# Substitutions in a nanobody directed at AcpXL

The target is AcpXL, an acyl carrier protein from Pseudomonadota.

Target sequence: MTEEDIRAVFINELVKIAPDLDAQDIGEDERLQDDLGLDSMDILNLVAALHKAFGVSIPEPDYPKIATTRLAVSYLQEMQA

Starting nanobody: QVQLQESGGGLVQPGGSLTLSCAASGYDPDINSDGWFRQAPGKENEGVAAIIIVTGSTTYADSVKGRFTISRDNAKDTVYLRMNSLKPEDTAIYYCASSYIVKFIPPLFAYWGQGTQVTVSS

Computed backbone of the complex, before any changes:
């Protein structure tokens, strides 16, 4: 699975959680909470969605490692190995 | 409940072409990939091709690269396998399958069709 595939699936799950976001307007370095406005319930729902789509469990201490799209893609790519 | 139904199998001569279809009913929007698998008599189930629904990105077994093409009509929830330059070793029951996970590993596929026979013989 390529990095671009991981990014596209991640952004698809993110837009499902936050439907006001436009997938084309999400910058790689925009912070999910501070810049995109996700609250802590949104983060929990996203983590559950990522577990379903990637088979990756993301424990709460690792939430800072998925704080932007760039970070989340790197995290998912590493954890799928 | 997702239900998958294959069609398009049959008898074809070596070098021939065949297109398989797999229609999904009750489709789950959390499904992220579809795939084609095959099982020849006395052999283990083998992955043939897969497609990631949101990207259209495809993966093929080495034995079918350049001859088979997977595609998906997302509006109809139907996946296709175009098989060209068919060989006797392509003879198998072909199954479509769907997965929540974007990995191409048979045990991780949640839903399976009943299969369609493809026979390549002179």
């Amino acid at each position: 699975m390529t990095e671009e595939d991981i990014r596209a699936v991640f952004i698809n799950e993110l837009v499902k959680i936050a439907p006001d976001l436009d997938a084309q307007d999400i910058g790689e370095d925009e912070r999910l909470q501070d810049d995109l406005g996700l609250d802590s319930m949104d983060i929990l729902n996203l983590v559950a969605a990522l577990h379903k789509a990637f088979g990756v469990s993301i424990p709460e201490p690792d939430y800072p490692k998925i704080a932007t799209t760039r970070l989340a893609v790197s995290y998912l790519q590493e954890m799928q190995a | 409940q997702v239900q998958l139904q294959e069609s398009g199998g049959g008898l074809v001569q070596p070098g021939g072409s065949l297109t398989l279809s797999c229609a999904a009913s009750g489709y789950d929007p959390d499904i992220n990939s579809d795939g084609w698998f095959r099982q020849a008599p006395g052999k283990e189930n083998e992955g043939v091709a897969a497609i990631i629904i949101v990207t259209g990105s495809t993966t093929y077994a080495d034995s079918v690269k350049g001859r088979f093409t997977i595609s998906r009509d997302n509006a109809k929830d139907t996946v296709y396998l175009r098989m060209n330059s068919l060989k006797p070793e392509d003879t198998a029951i072909y199954y479509c399958a769907s997965s929540y996970i974007v990995k191409f590993i048979p045990p991780l596929f949640a839903y399976w069709g009943q299969g369609t026979q493809v026979t390549v013989s002179s």

The site comprises the target's helical residues D5, A8, V9, N12, E13, K16, K52, A53 and F54, with M1 and G55 in loops. Numbering is sequential along each chain, not by an antibody scheme. All structures and changes in binding here are predicted, and none is measured. Each trial modifies the reference, the best design so far, and substitutions are always in the binder.

## I52E

Consider I52E in CDR2. Does it raise, lower or preserve predicted binding?

It lowers it, so the starting design remains the reference. The binder's I52 packs against target M1 and D5, whereas the glutamate variant has no reliable placement. A negative charge probably suits neither the methionine nor the neighbouring aspartate.

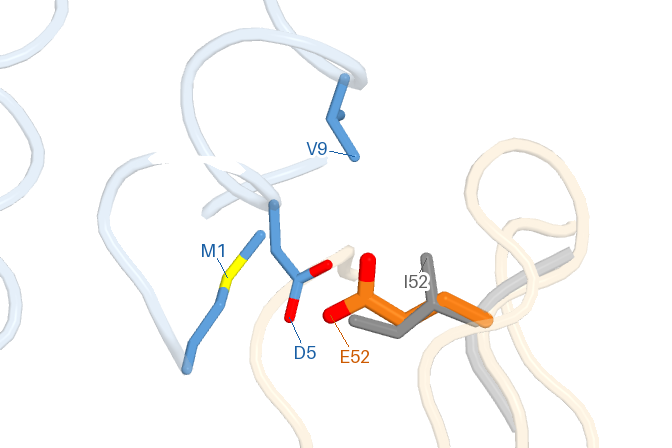
I52E laid onto the earlier pose near target M1, D5 and V9, with the old side chain gray, the new one orange and target residues blue. Throughout, dashed lines are the polar contacts of just the one model drawn; some don't hold up in repeat predictions, and the text doesn't count them.

## N32F and S57Y

If we swap in N32F and S57Y, is the binder expected to hold on any differently?

Yes, its predicted hold weakens, and both are dropped. In CDR1, N32 only grazes target E13 and A53; in CDR2, S57 hydrogen-bonds to target D5. With aromatic rings at both positions, the binding arrangement becomes uncertain. Either ring could be too bulky.

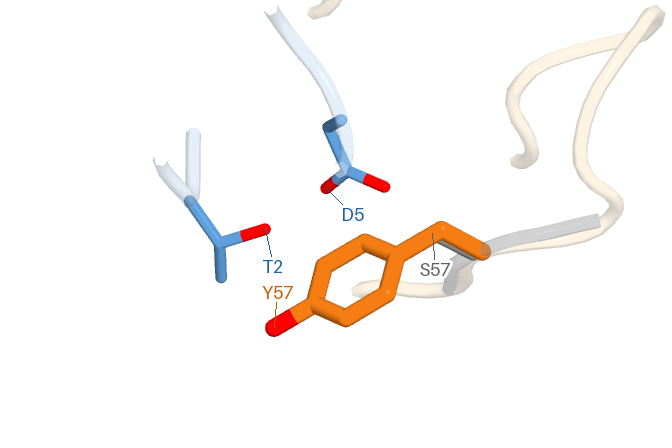
S57Y laid onto the earlier pose, with target T2 and D5.

## P29L and S57A

Is predicted binding better after P29L and S57A, or not?

No, it is worse, and the reference stays. The backbone of P29 in CDR1 hydrogen-bonds to target K16, and the S57 hydroxyl bonds to target D5. The variant finds no dependable pose. Alanine cannot supply that hydroxyl, a plausible cost, though the leucine may also contribute.

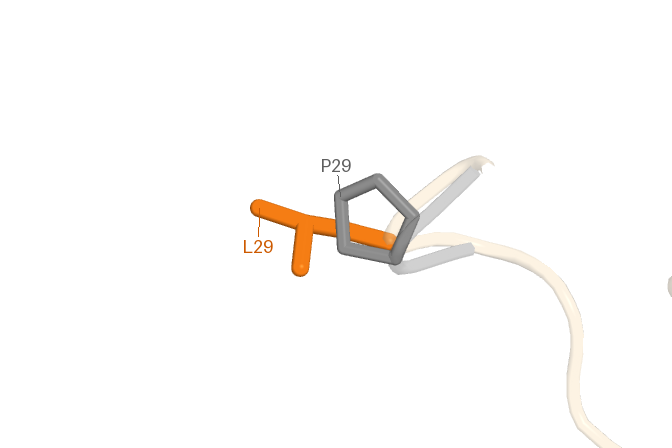
P29L laid onto the earlier pose, with no target residue close enough to draw.

## P29D and I105E

What is the verdict on P29D with I105E: a help, a hindrance or neither for predicted binding?

A help, and the pair enters the reference. D29 keeps the backbone hydrogen bond to target K16 and now also packs against that lysine, whose positive charge may favor aspartate. Position 105 in CDR3 makes no lasting contact before or after. Elsewhere, binder T55 gains packing on target D5, while binder D30 comes near the like charge of target E13. Neither substitution can take sole credit.

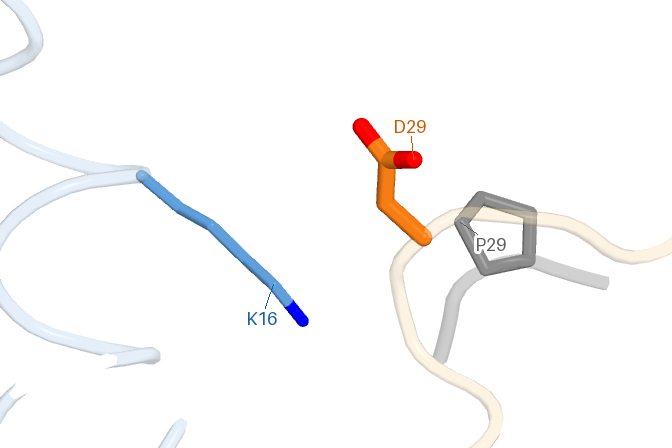
P29D beside target K16.

## V54F and V102I

Following V54F and V102I, how does the binder compare with the reference?

It is predicted to bind far worse, and is discarded. V54 in CDR2 rests on target V9 and N12. V102 in CDR3 packs against target M1 and F54 and forms a backbone-to-backbone hydrogen bond with target A53. Enlarging both valines leaves no trustworthy pose, suggesting that at least one has little spare room.

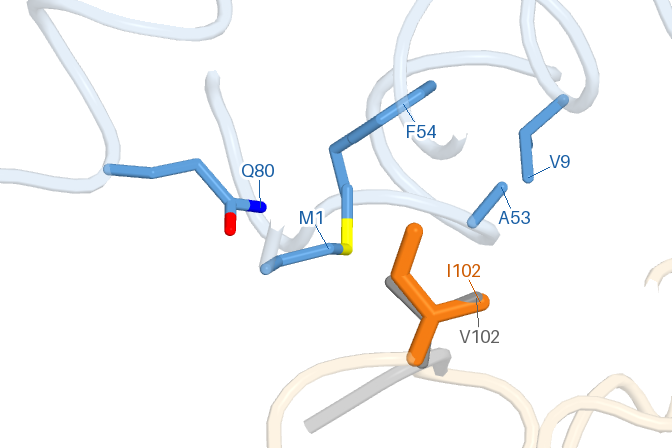
V102I with target M1, V9, A53, F54 and Q80.

## Y100K

Consider Y100K in CDR3. Does predicted binding rise, fall or hold steady?

It falls sharply, so tyrosine stays. Y100 packs against target K52, and an aromatic ring makes a good surface for a lysine's long side chain. The variant cannot be placed with confidence. It probably suffers from losing the ring, and perhaps from facing one positive charge with another.

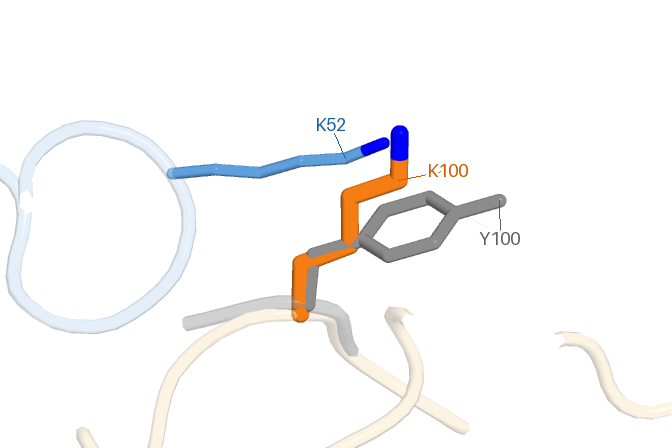
Y100K laid onto the earlier pose, beside target K52.

## Y100D

With Y100D swapped in, does the modelled hold on the target change?

Yes, it loosens, and the substitution is rejected. Aspartate could in principle pair with target K52, but no convincing pose replaces the tyrosine's packing. The setback is smaller than with lysine, so charge may matter, yet an opposite charge does not appear to replace the ring.

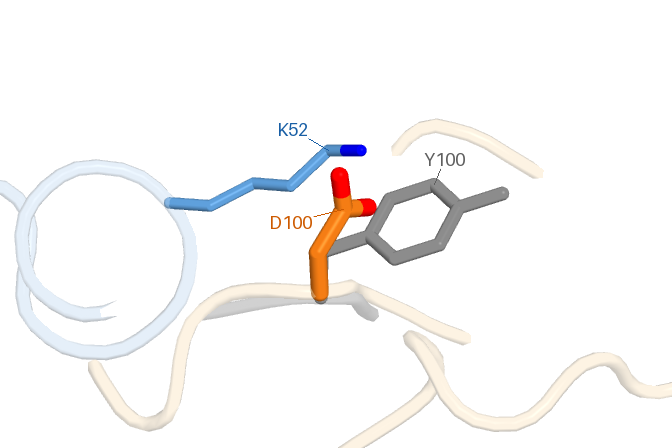
Y100D beside target K52.

## N32F and I101V

Is binding expected to be better after N32F and I101V?

No, it is predicted to be far worse, and neither is kept. N32 lightly brushes target E13 and A53, as I101 in CDR3 does target K52, A53, F54 and G55. The variant's placement is unresolved, and such faint contacts explain little. N32F has now appeared in two unfavorable pairs, which casts suspicion on it without isolating it.

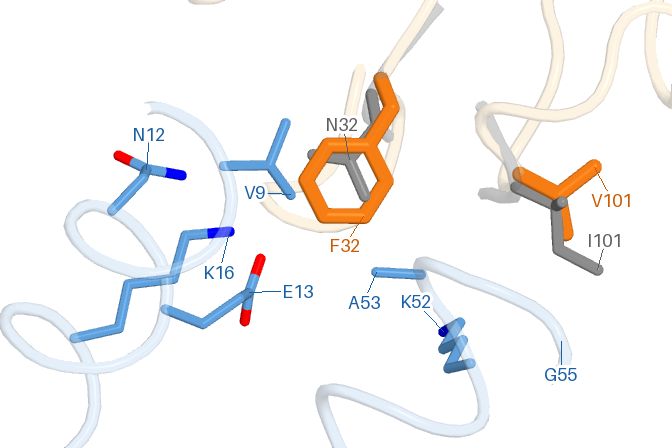
I101V and N32F with target V9, N12, E13, K16, K52, A53 and G55.

## D29P and D30N

Are D29P and D30N a help, a hindrance or neither for predicted binding?

A hindrance, so both aspartates remain. In the reference, D29 contacts target K16, while D30 forms salt bridges with target K16 and K52 and packs on the latter. The variant lacks a well-defined pose. Removing both charges would ease any repulsion from target E13, but the attraction to the lysines seems to matter more.

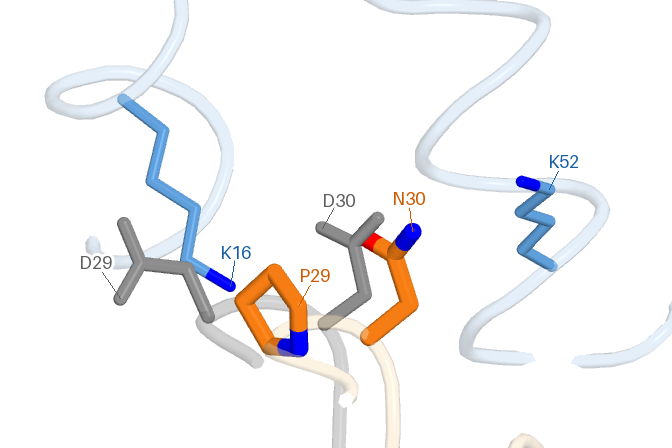
D30N and D29P with target K16 and K52.

## F109Y

Following F109Y, how does predicted binding compare with the reference?

It is comparable, and the reference is unchanged. Neither ring at this CDR3 position makes steady contact with the target, so the added hydroxyl has no evident partner there. Binder T55 loses its packing on target D5, with little apparent consequence.

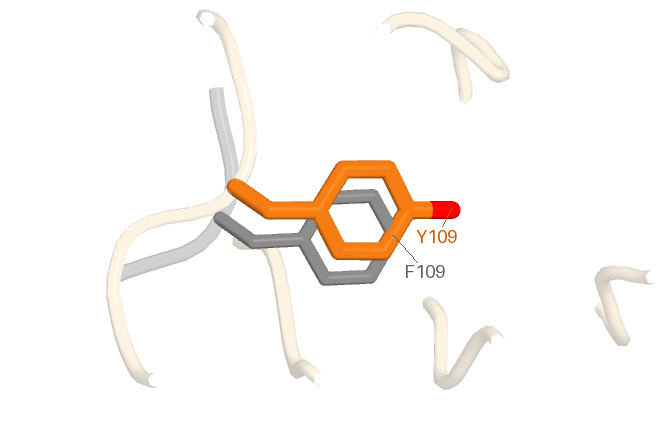
F109Y, with no target residue close enough to draw.

## Y100I

Consider Y100I. Does it raise, lower or preserve computed binding?

It lowers it greatly, and is set aside. Tyrosine's packing on target K52 gives way to an uncertain pose. Isoleucine is hydrophobic, but shorter and branched. Taken with the lysine and aspartate results, this suggests that the position needs something particular to tyrosine, such as its broad, flat face.

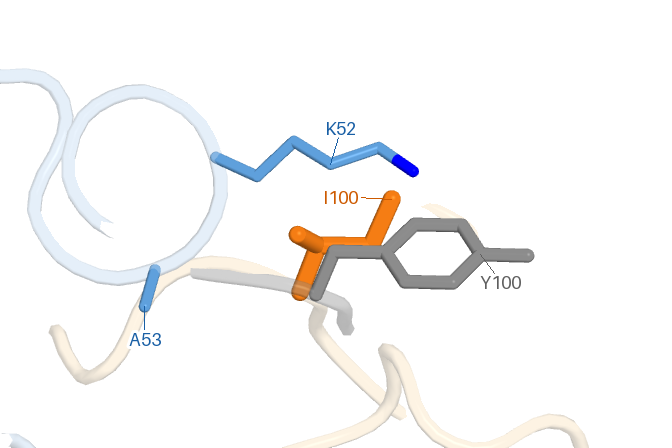
Y100I with target K52 and A53.

## V54P and Y100F

If we swap in V54P and Y100F, is the predicted hold any different?

Yes, it is much weaker, and neither carries forward. The reference packs V54 on target V9 and N12 and Y100 on target K52; the variant has no credible pose. Proline may distort CDR2, while phenylalanine keeps the ring but loses the hydroxyl. The pairing leaves open whether that hydroxyl matters.

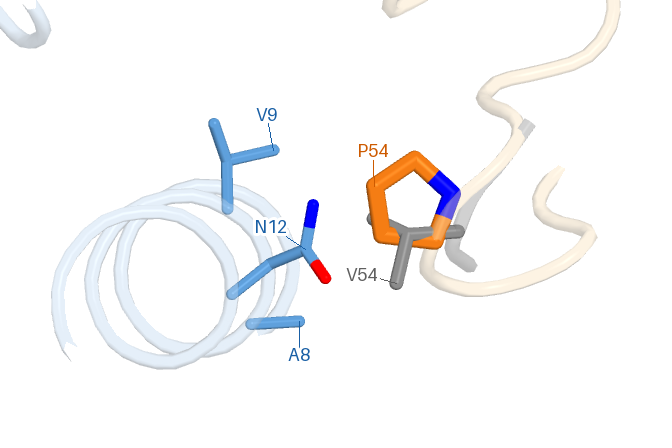
V54P with target A8, V9 and N12.

## V54Y

Is modelled binding better after V54Y, or not?

No, it is far worse, so valine stays. Its packing on target V9 and N12 is lost to an unsettled pose when this position alone changes. A compact side chain probably fits against the helix where a large ring cannot, consistent with the trial containing V54F.

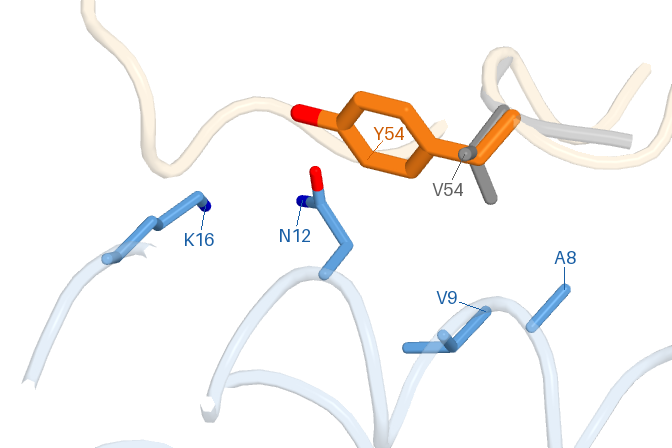
V54Y with target A8, V9, N12 and K16.

## I52F and V54D

Do I52F and V54D help predicted binding, hinder it or do neither?

They hinder it severely, and both are dropped. I52 lies against target M1 and D5, and V54 against target V9 and N12, but the variant is not reliably positioned. The ring may crowd its neighbours, or the aspartate may pay for burying a charge beside a valine.

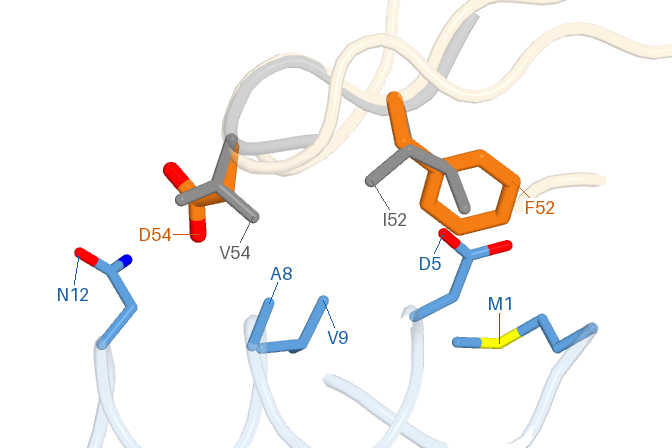
I52F and V54D laid onto the earlier pose, with target M1, D5, A8, V9 and N12.

## I101S

Following I101S, how does the binder compare with the reference?

It is predicted to bind far better, and becomes the new reference. Isoleucine only skims target K52 through G55, whereas serine hydrogen-bonds to the backbone of target A53. Binder N32 also gains a hydrogen bond to target E13, and V102 packs on target V9. Binder D30 and I52 lose their packing on target K52 and D5, respectively. A small polar residue seems to satisfy the target backbone and let the loops settle differently.

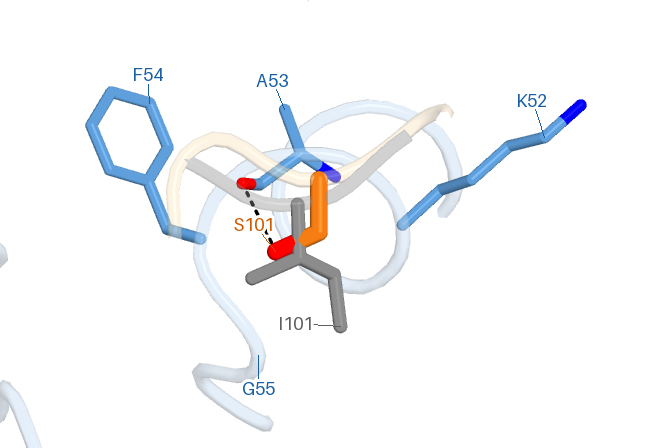
I101S with target K52, A53, F54 and G55.

## T55L and S57T

Consider T55L with S57T in CDR2. Does predicted binding rise, fall or stay level?

It falls steeply, and the pair is rejected. T55 and S57 both hydrogen-bond to target D5. L55 instead packs on target D5 and V9, while T57 scarcely reaches D5 despite its hydroxyl. Also lost are binder D30's salt bridge to target K16, I52's packing on target M1 and V102's on target F54. Hydrophobic contact appears a poor exchange for hydrogen bonds to the carboxylate.

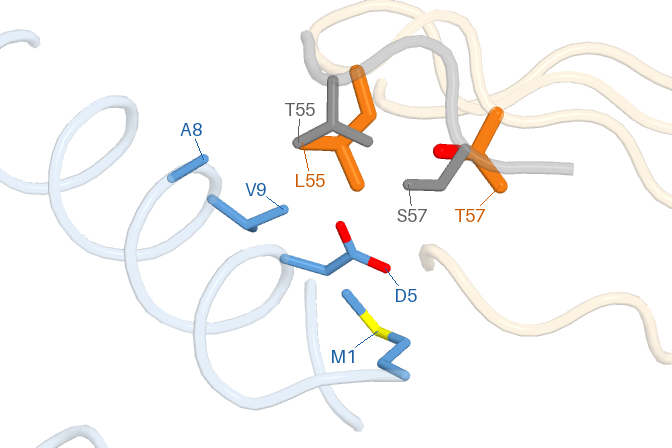
T55L and S57T with target M1, D5, A8 and V9.

## I52L

With I52L swapped in, is the binder expected to hold on any differently?

Yes, its predicted hold improves, and leucine joins the reference. I52 packs on target M1, whereas L52 packs on target D5. Binder V54 gains packing on target A8, and V102 on target A53. Moving the branch further from the backbone may improve the fit without glutamate's charge or phenylalanine's bulk.

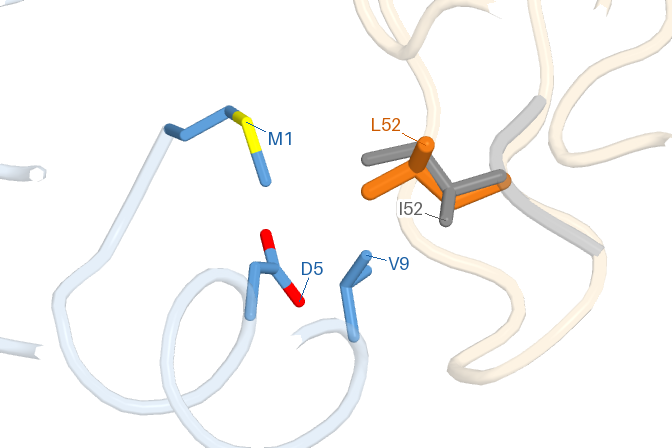
I52L with target M1, D5 and V9.

## I53T and P106R

Is predicted binding better after I53T and P106R, or not?

Better, yes, and both are kept. Neither position 53 in CDR2 nor 106 in CDR3 touches the target consistently, before or after. The contacts do not explain the gain, though an effect on loop shape is possible.

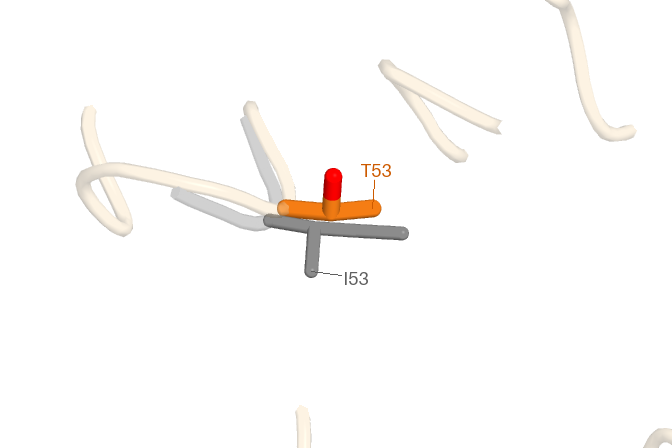
I53T, with no target residue close enough to draw.

## The resulting design

The best design carries P29D, I52L, I53T, I101S, I105E and P106R. It is predicted to bind far better than the start, with a confidently modelled interface.

Final sequence: QVQLQESGGGLVQPGGSLTLSCAASGYDDDINSDGWFRQAPGKENEGVAAILTVTGSTTYADSVKGRFTISRDNAKDTVYLRMNSLKPEDTAIYYCASSYSVKFERPLFAYWGQGTQVTVSS

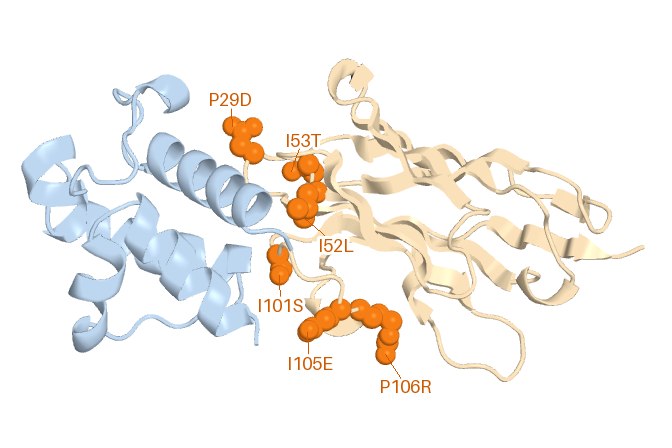
The final complex, with the target pale blue, the binder pale orange and side chains that differ from the start as orange spheres.

## What this target wants from a binder

In CDR1, the predictions favor aspartates at 29 and 30 facing target K16, with D30 also bridging to target K52, and N32 bonding to target E13. In CDR2, they favor L52 against target M1 and D5, compact V54 against target A8, V9 and N12, and small hydroxyl-bearing T55 and S57 bonding to target D5.

In CDR3, they favor Y100 on target K52 and a small polar S101 at the backbone of target A53. V102 bonds to that backbone too, and packs against target M1, V9, A53 and F54.

The predictions argue against acid at binder position 52, a large ring at 54, and charged or aliphatic replacements for Y100. Paired trials also caution against a ring at 32, neutralizing both CDR1 aspartates, or giving up the hydrogen bonds to target D5.